The target, a transporter from Chlorobiaceae: MPGDSTNFIFMLSPTTSTFDMQKKATLLVSALMLSSTPLFAAMPLVTDDTGTQGAGHGQIEIGFESTSDKETEAGVSCKETGGAISATFSYGLTDNIDLVVGLPWEWDTVKENGLKVADENGIGDLALQIKWRFYELPDSGFNLAIKPGLTIPTGDENKGFGTGKVSGDVTLIATREAKLATFHVNLGYSRNAYKLDEISESSRKNIWHASMATELNVTDKLRAVGDIGIETNSDKDSDTDPAWILGGLIYAVNDNTDLDIGIKGGLNDAETDTTLLAGVTMRF

The starting design, an 86-residue minibinder: KESRRLRLLYRYMLKKLEENKKKNKNKDDDKKEVKKLFIFLLRQVDKSERRELRQFFRRVRRSNGDIDSIISTIKNAFKDFDKKKR

Predicted complex (target, then binder):
Amino acid sequence: MPGDSTNFIFMLSPTTSTFDMQKKATLLVSALMLSSTPLFAAMPLVTDDTGTQGAGHGQIEIGFESTSDKETEAGVSCKETGGAISATFSYGLTDNIDLVVGLPWEWDTVKENGLKVADENGIGDLALQIKWRFYELPDSGFNLAIKPGLTIPTGDENKGFGTGKVSGDVTLIATREAKLATFHVNLGYSRNAYKLDEISESSRKNIWHASMATELNVTDKLRAVGDIGIETNSDKDSDTDPAWILGGLIYAVNDNTDLDIGIKGGLNDAETDTTLLAGVTMRF
Amino acid sequence: KESRRLRLLYRYMLKKLEENKKKNKNKDDDKKEVKKLFIFLLRQVDKSERRELRQFFRRVRRSNGDIDSIISTIKNAFKDFDKKKR
Repeated sequence: MPGDSTNFIFMLSPTTSTFDMQKKATLLVSALMLSSTPLFAAMPLVTDDTGTQGAGHGQIEIGFESTSDKETEAGVSCKETGGAISATFSYGLTDNIDLVVGLPWEWDTVKENGLKVADENGIGDLALQIKWRFYELPDSGFNLAIKPGLTIPTGDENKGFGTGKVSGDVTLIATREAKLATFHVNLGYSRNAYKLDEISESSRKNIWHASMATELNVTDKLRAVGDIGIETNSDKDSDTDPAWILGGLIYAVNDNTDLDIGIKGGLNDAETDTTLLAGVTMRF
Repeated sequence: KESRRLRLLYRYMLKKLEENKKKNKNKDDDKKEVKKLFIFLLRQVDKSERRELRQFFRRVRRSNGDIDSIISTIKNAFKDFDKKKR
């Protein structure tokens, strides 16, 4: 029964599926769902950090994610493939305040016995955020930030790429930097609005999110990262909240360019089983 | 708990197909709308309900065609859903 409308996360996350919700899985579509936050931390992480660009500096992150699910039923092999390409622009308004703008382009394909029976693609909802690092304790490497945001209904809700209305969110972020490792914790809340009555009637409006991440300095140019999190299931009838785990690598090509790869796994049936991630970050 | 979301999604689907019928669209437009609805619904549900949706849309594809037949197929799905609920 549970749906998802976001069940969620991956899509940033949203989502999932996966609703939801127990074992080391192998593997979301629906994850990529609604209450996912489209704007990210240092890719491939879902958990954001307290870092800002610095006054007058910016970055662009281009991320790619892909999911698939395959099942044979009554002699028919069915494959569902989903994914997104996301662009996120961050700009330092001050040394400790960033403007963040993000937009995904998403797609889904269904094949039966190797033949495509349906597909769809489109842009999702635009995300607008401000990240404000309001507390720094340099001697201990401890920082706090708050990140309020809005999603603007640029996505076609009749295709499932957006909610059709403006939604708001806020994330509280803590970072602890140590010599060999950095840790981040996020606690998030969103208030989602839905244009379609059928979705509004079946969806929770208040969604919370909790996650944590670590970054390990393997070499001067290579970080290994891990992420784990959980989010409210948007399906009113579900008691299983999507949860995920992620591992990845970030490689510094130079001071201004990183490449990343990752894999995210769902920890319950509310979350997509497996998501592959890759991306590039360019600072200037 | 009962699948309120899935029942509401079928209601949405009927509404969209009736709207498409009123627009006086040809059979290719009907097929496009059905495919769009399929992807839409898949994005709304978790794994446990996807198999049921795939089977349902396979039946719809086999009816191959006129929008009244598609609408009838969806209405029958409501009846089957009500039986399972009991």

The site is strongly acidic. Binder helix 1 lies against target E198, E201, S202 and the loop bearing D235 and D237. Helix 2 covers target E106, D108 and nonpolar residues such as V110, A118 and L196, while helix 3 faces strands carrying E71, E73, E80 and E112. The structures and binding effects described here, however plausible, are computed rather than measured. All mutations are in the binder, and each candidate is made from and compared with the incumbent, the best design so far.

Candidate 1 combines E49Q, R54H, Q55A and N64G. R54 forms salt bridges with target E71, E73 and E80, Q55 hydrogen-bonds to E73, and positions 49 and 64 lack stable contacts. Predicted binding is essentially unchanged, and the incumbent stays. H54 rests on target C78 and hydrogen-bonds to E80, while A55 touches E73. The salt bridges at position 54 appear replaceable.

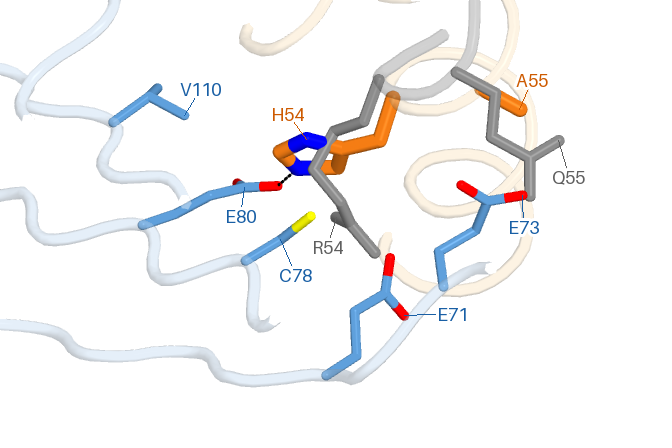
R54H and Q55A near target E71, E73, C78 and E80, with old side chains gray, new ones orange and target residues blue. Here and below, any dashes link polar atoms that lie close in one sampled model; the text counts only contacts that most of the models share.

Candidate 2 carries R5L and V45T. R5 hydrogen-bonds to target S202 and S203, whereas V45 only grazes the target's N-terminus. The pair is predicted to weaken binding sharply. L5 still lies against target S202 and D235 but makes no hydrogen bonds, and T45 has no lasting contact. The lost polar bonds are the likelier cause.

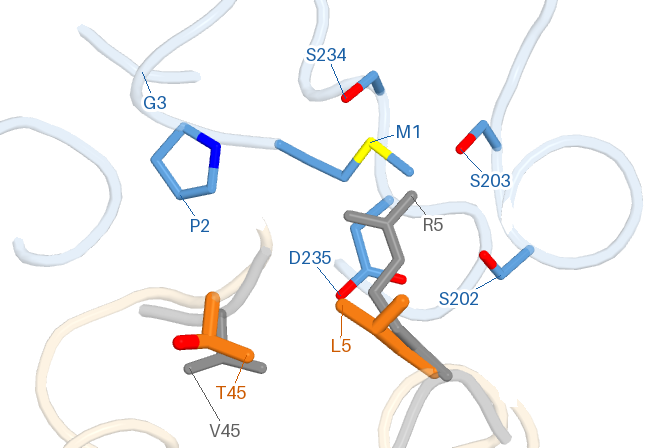
R5L and V45T with target P2, S202, S203 and D235.

Candidate 3 introduces Q44T and R61I. Q44 contacts target I199, and R61 pairs with target E112 while leaning on V117. The predicted effect is negative. T44 keeps the I199 contact, but I61 no longer engages the target, which suggests that arginine's reach and charge are useful there.

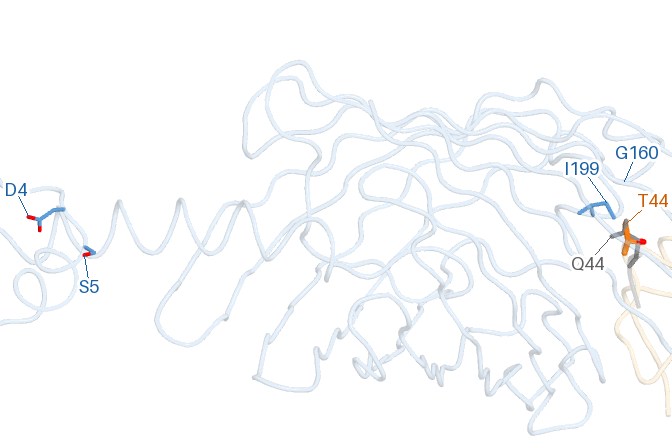
Q44T beside target G160 and I199.

Candidate 4 joins E49Q, at a position without stable contacts, to R58L. R58 bridges to target E73 and E112 and touches V76. The candidate performs about as well as the incumbent in silico and is not kept. L58 merely brushes target E112, and Q49 brushes D235, so in this background the R58 salt bridges seem dispensable.

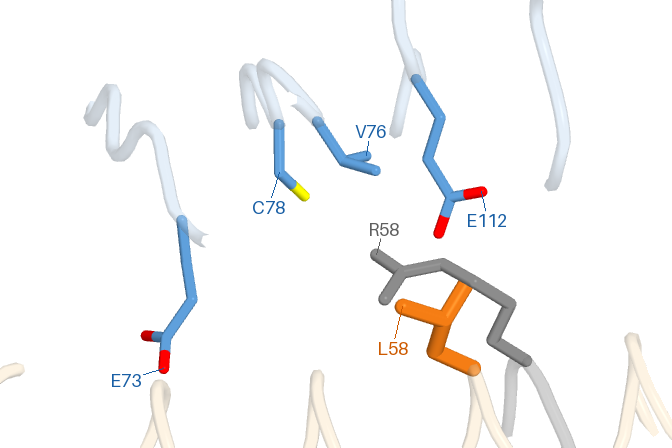
R58L with target E73, V76 and E112.

Candidate 5 applies R5A and R11A to residues that bond to target S202 and S203 and to E198 and E201, respectively. It is expected to be a much weaker binder. A5 loses contact, and A11 touches target E198 without a salt bridge. Either loss may contribute, although the parallel with candidate 2 implicates R5.

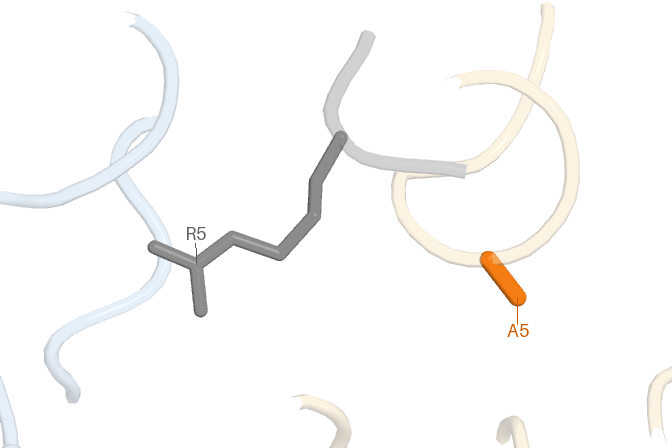
R5A, with the old binder superimposed on the new pose.

Candidate 6 makes R11W and R54I, replacing arginines that pair with target E198 and E201 and with E71, E73 and E80. Predicted binding is reduced. W11 lies on target E198 and I54 on C78, with no charge pairing. Since candidate 1 tolerates losing R54, the cost may come from position 11 or from a poor fit of the branched isoleucine.

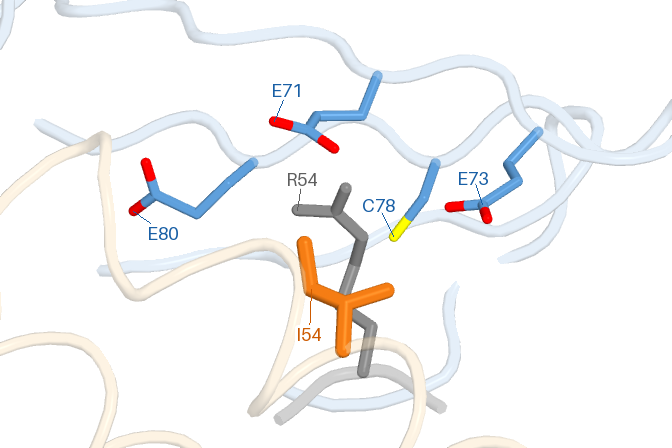
R54I among target E71, E73, C78 and E80.

Candidate 7 combines S3A, R4M, F40Y and R51Q. S3 grazes target D237, R4 forms a salt bridge with it, and R51 pairs with target E71. F40 nestles against target N158, K159, G160, L196 and I199. The predicted effect is strongly negative. No reliable bound arrangement emerges, so the new contacts are unknown. Lost charge pairs or crowding by the tyrosine hydroxyl could be responsible.

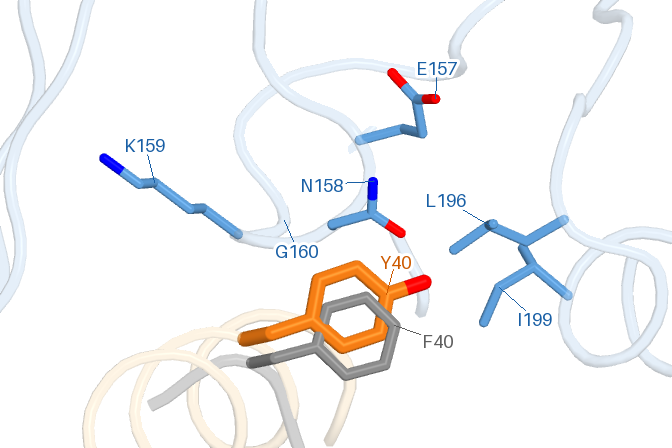
F40Y overlaid on the earlier pose, near target N158, K159, G160 and L196.

Candidate 8 carries K35Y, Q44N, R54F and I71R. K35 touches target A118, Q44 touches I199, and R54 bridges to E71, E73 and E80; binder I71 makes no stable contact. The candidate outperforms the starting design in silico and becomes the incumbent. Y35 covers target V117 and A118, N44 retains I199, and F54 lies across E71, C78 and E80, while R71 stays off the interface. The binder also shifts, letting its K36 hydrogen-bond to the backbone of target D119. Broader packing by the aromatic rings plausibly helps, but no single mutation can be credited.

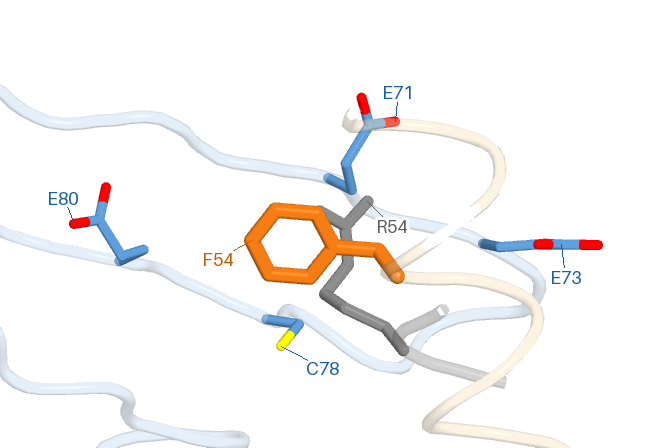
R54F among target E71, E73, C78 and E80.

Candidate 9 pairs R5K with the reversion N44Q. R5 now hydrogen-bonds to target S203 and S234, and N44 contacts I199. The predicted effect is roughly neutral, so the incumbent stands. Q44 keeps the same neighbor, and K5 sits against target S202 and D235 without hydrogen bonds. Leucine makes those same contacts in candidate 2, so positive charge near this acidic loop may matter more than the hydrogen bonds do.

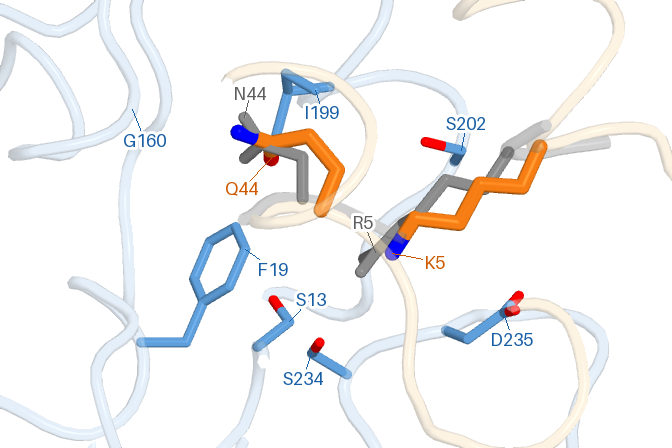
R5K and N44Q with target I199, S202, S234 and D235.

Candidate 10 introduces E2R and R50N. E2 has only marginal contact with target D237, while R50 forms salt bridges with target D69 and E80. Predicted binding is greatly reduced. The binder cannot be placed with confidence, and the likelier reason is that a short, neutral asparagine cannot replace those bridges.

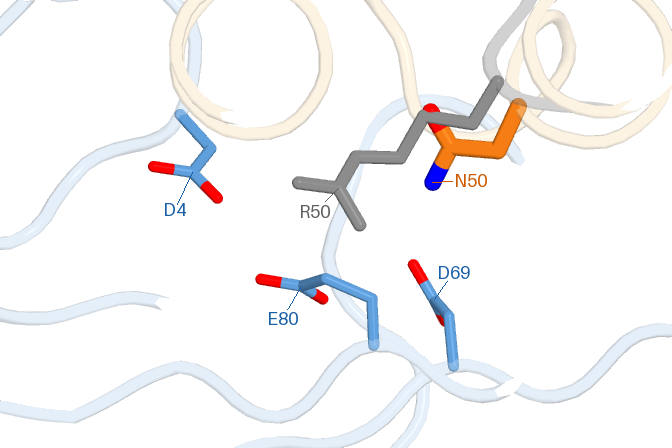
R50N overlaid on the earlier pose, near target D69 and E80.

Candidate 11 makes R4E and F54E. R4 pairs with target D237 and lies close to K236, while F54 rests on target E71, C78 and E80. The candidate underperforms by a wide margin in silico. Its bound position is uncertain, but both mutations would put carboxylates beside target carboxylates, making repulsion a reasonable explanation.

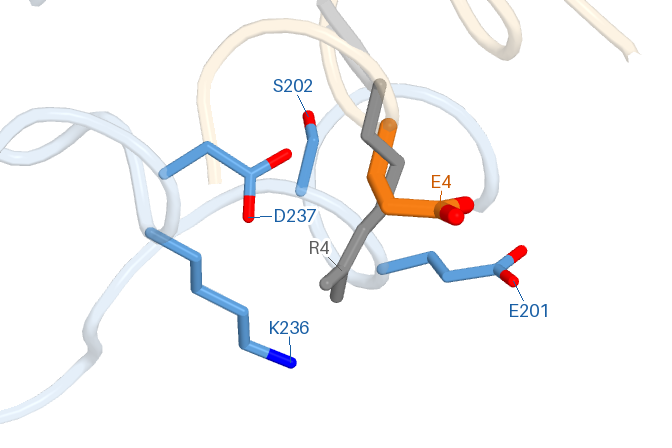
R4E overlaid on the earlier pose, near target S202, K236 and D237.

Candidate 12 applies K1S and S3F to the binder's N-terminal loop, where K1 skims target D237 and S3 skims D235 and D237. These mutations are predicted to strengthen binding, and both pass into the new incumbent. S1 and F3 still make only glancing contact with target D237, so the contacts do not explain the gain.

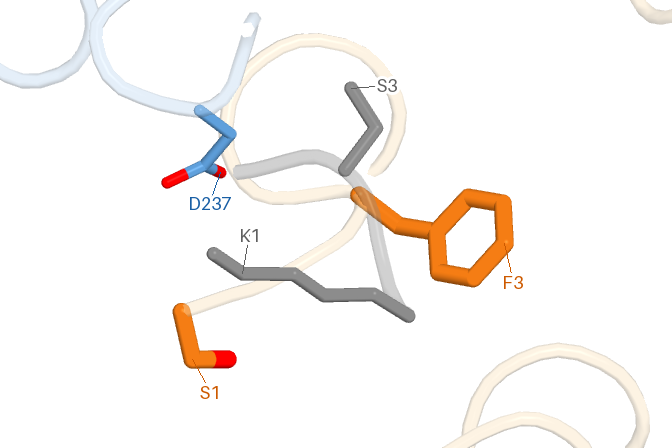
K1S and S3F near target D237, with the old binder superimposed on the new pose.

Candidate 13 combines R51K and R58L. R51 forms a salt bridge with target E71, and R58 with E73. It is expected to be a far weaker binder, and no dependable pose is found. R58L is tolerated in candidate 4, which casts suspicion on the shorter lysine at position 51. However, R58 may have become more important now that position 54 is uncharged.

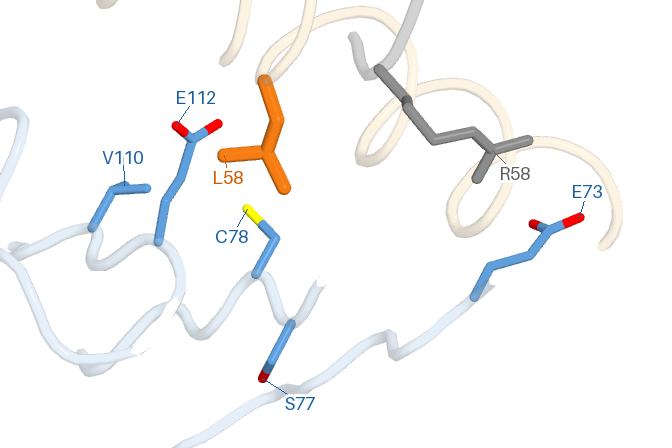
R58L overlaid on the earlier pose, near target E73, C78 and E112.

Candidate 14 carries R4D, I39M, K47R and R58K. R4 and R58 pair with target D237 and E73, respectively, and K47 touches target A270 and E271. I39 sits among target D108, V110, A118, D119 and E120. Predicted binding drops steeply, leaving no trustworthy model of the complex. An aspartate facing target D237 echoes candidate 11, though disturbed packing at position 39 or the other mutations could contribute.

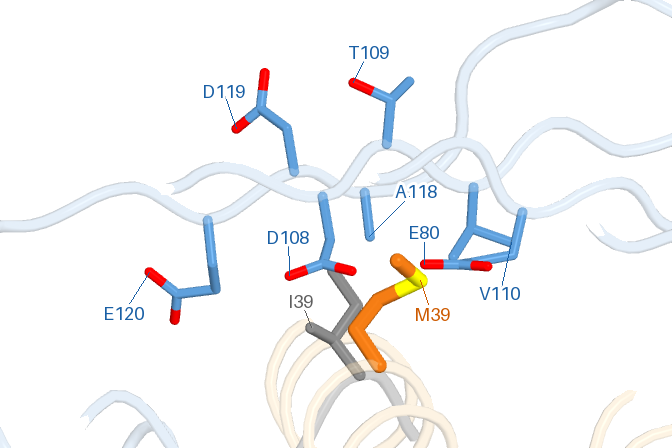
I39M overlaid on the earlier pose, among target D108, V110, A118 and E120.

Candidate 15 makes R5L and Y12R. R5 hydrogen-bonds to target S202, S203 and S234, while Y12 hydrogen-bonds to target N158 and lies against L196 and E198. The predicted effect is strongly negative, and the new contacts cannot be assigned. This agrees with the earlier losses of charge at position 5, but leaves the separate role of Y12 unresolved.

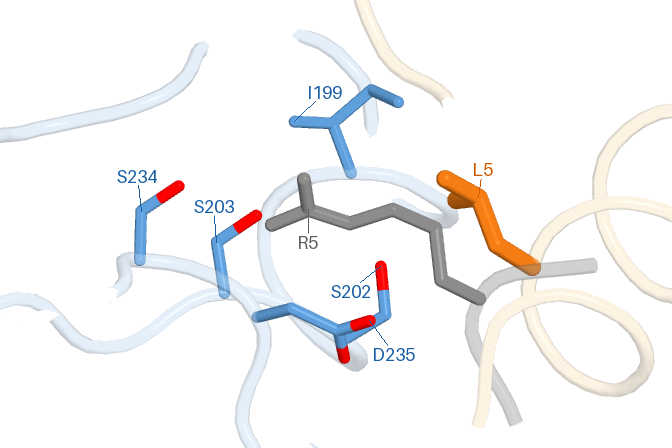
R5L with target S202, S203, S234 and D235.

The best design overall is candidate 12, which carries K1S, S3F, K35Y, Q44N, R54F and I71R. It is expected to be a much stronger binder than the starting design, and its interface is modelled with confidence.

Its sequence: SEFRRLRLLYRYMLKKLEENKKKNKNKDDDKKEVYKLFIFLLRNVDKSERRELFQFFRRVRRSNGDIDSIRSTIKNAFKDFDKKKR

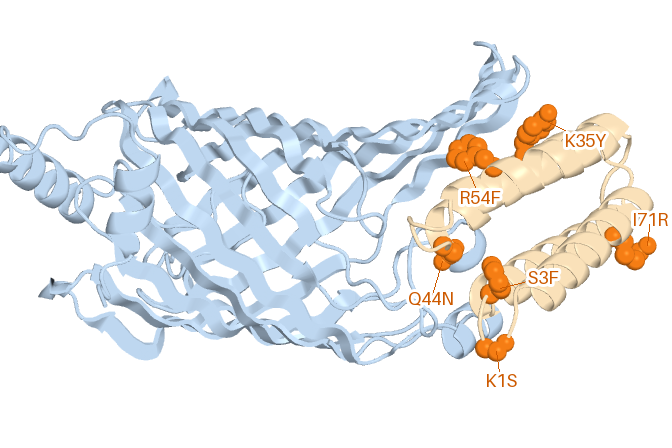
The final complex, with the target pale blue, the binder pale orange and side chains that differ from the start as orange spheres.

The predictions favor a binder that meets this acidic surface with long, positively charged side chains around a nonpolar center. Because every candidate changes several residues, the preferences at each position are inferences. Arginine is favored at binder position 4, facing target D237, and arginine or lysine at position 5, near target S202 and D235. On helix 3, R50, R51 and R61 appear worth keeping for their bridges to target D69, E80, E71 and E112, while the need for R58 may depend on its neighbors. Binder Y12, I39 and F40 supply packing in the model, and R43, never varied, pairs with target E106 and D108.

Not every contact needs a charge. The favored design has aromatic rings at position 35, over target V117 and A118, and at position 54, over target C78, and either asparagine or glutamine serves at position 44. The predictions argue against acidic residues at positions 4 and 54, nonpolar ones at position 5, and shortening or neutralizing the arginines at positions 50 and 51.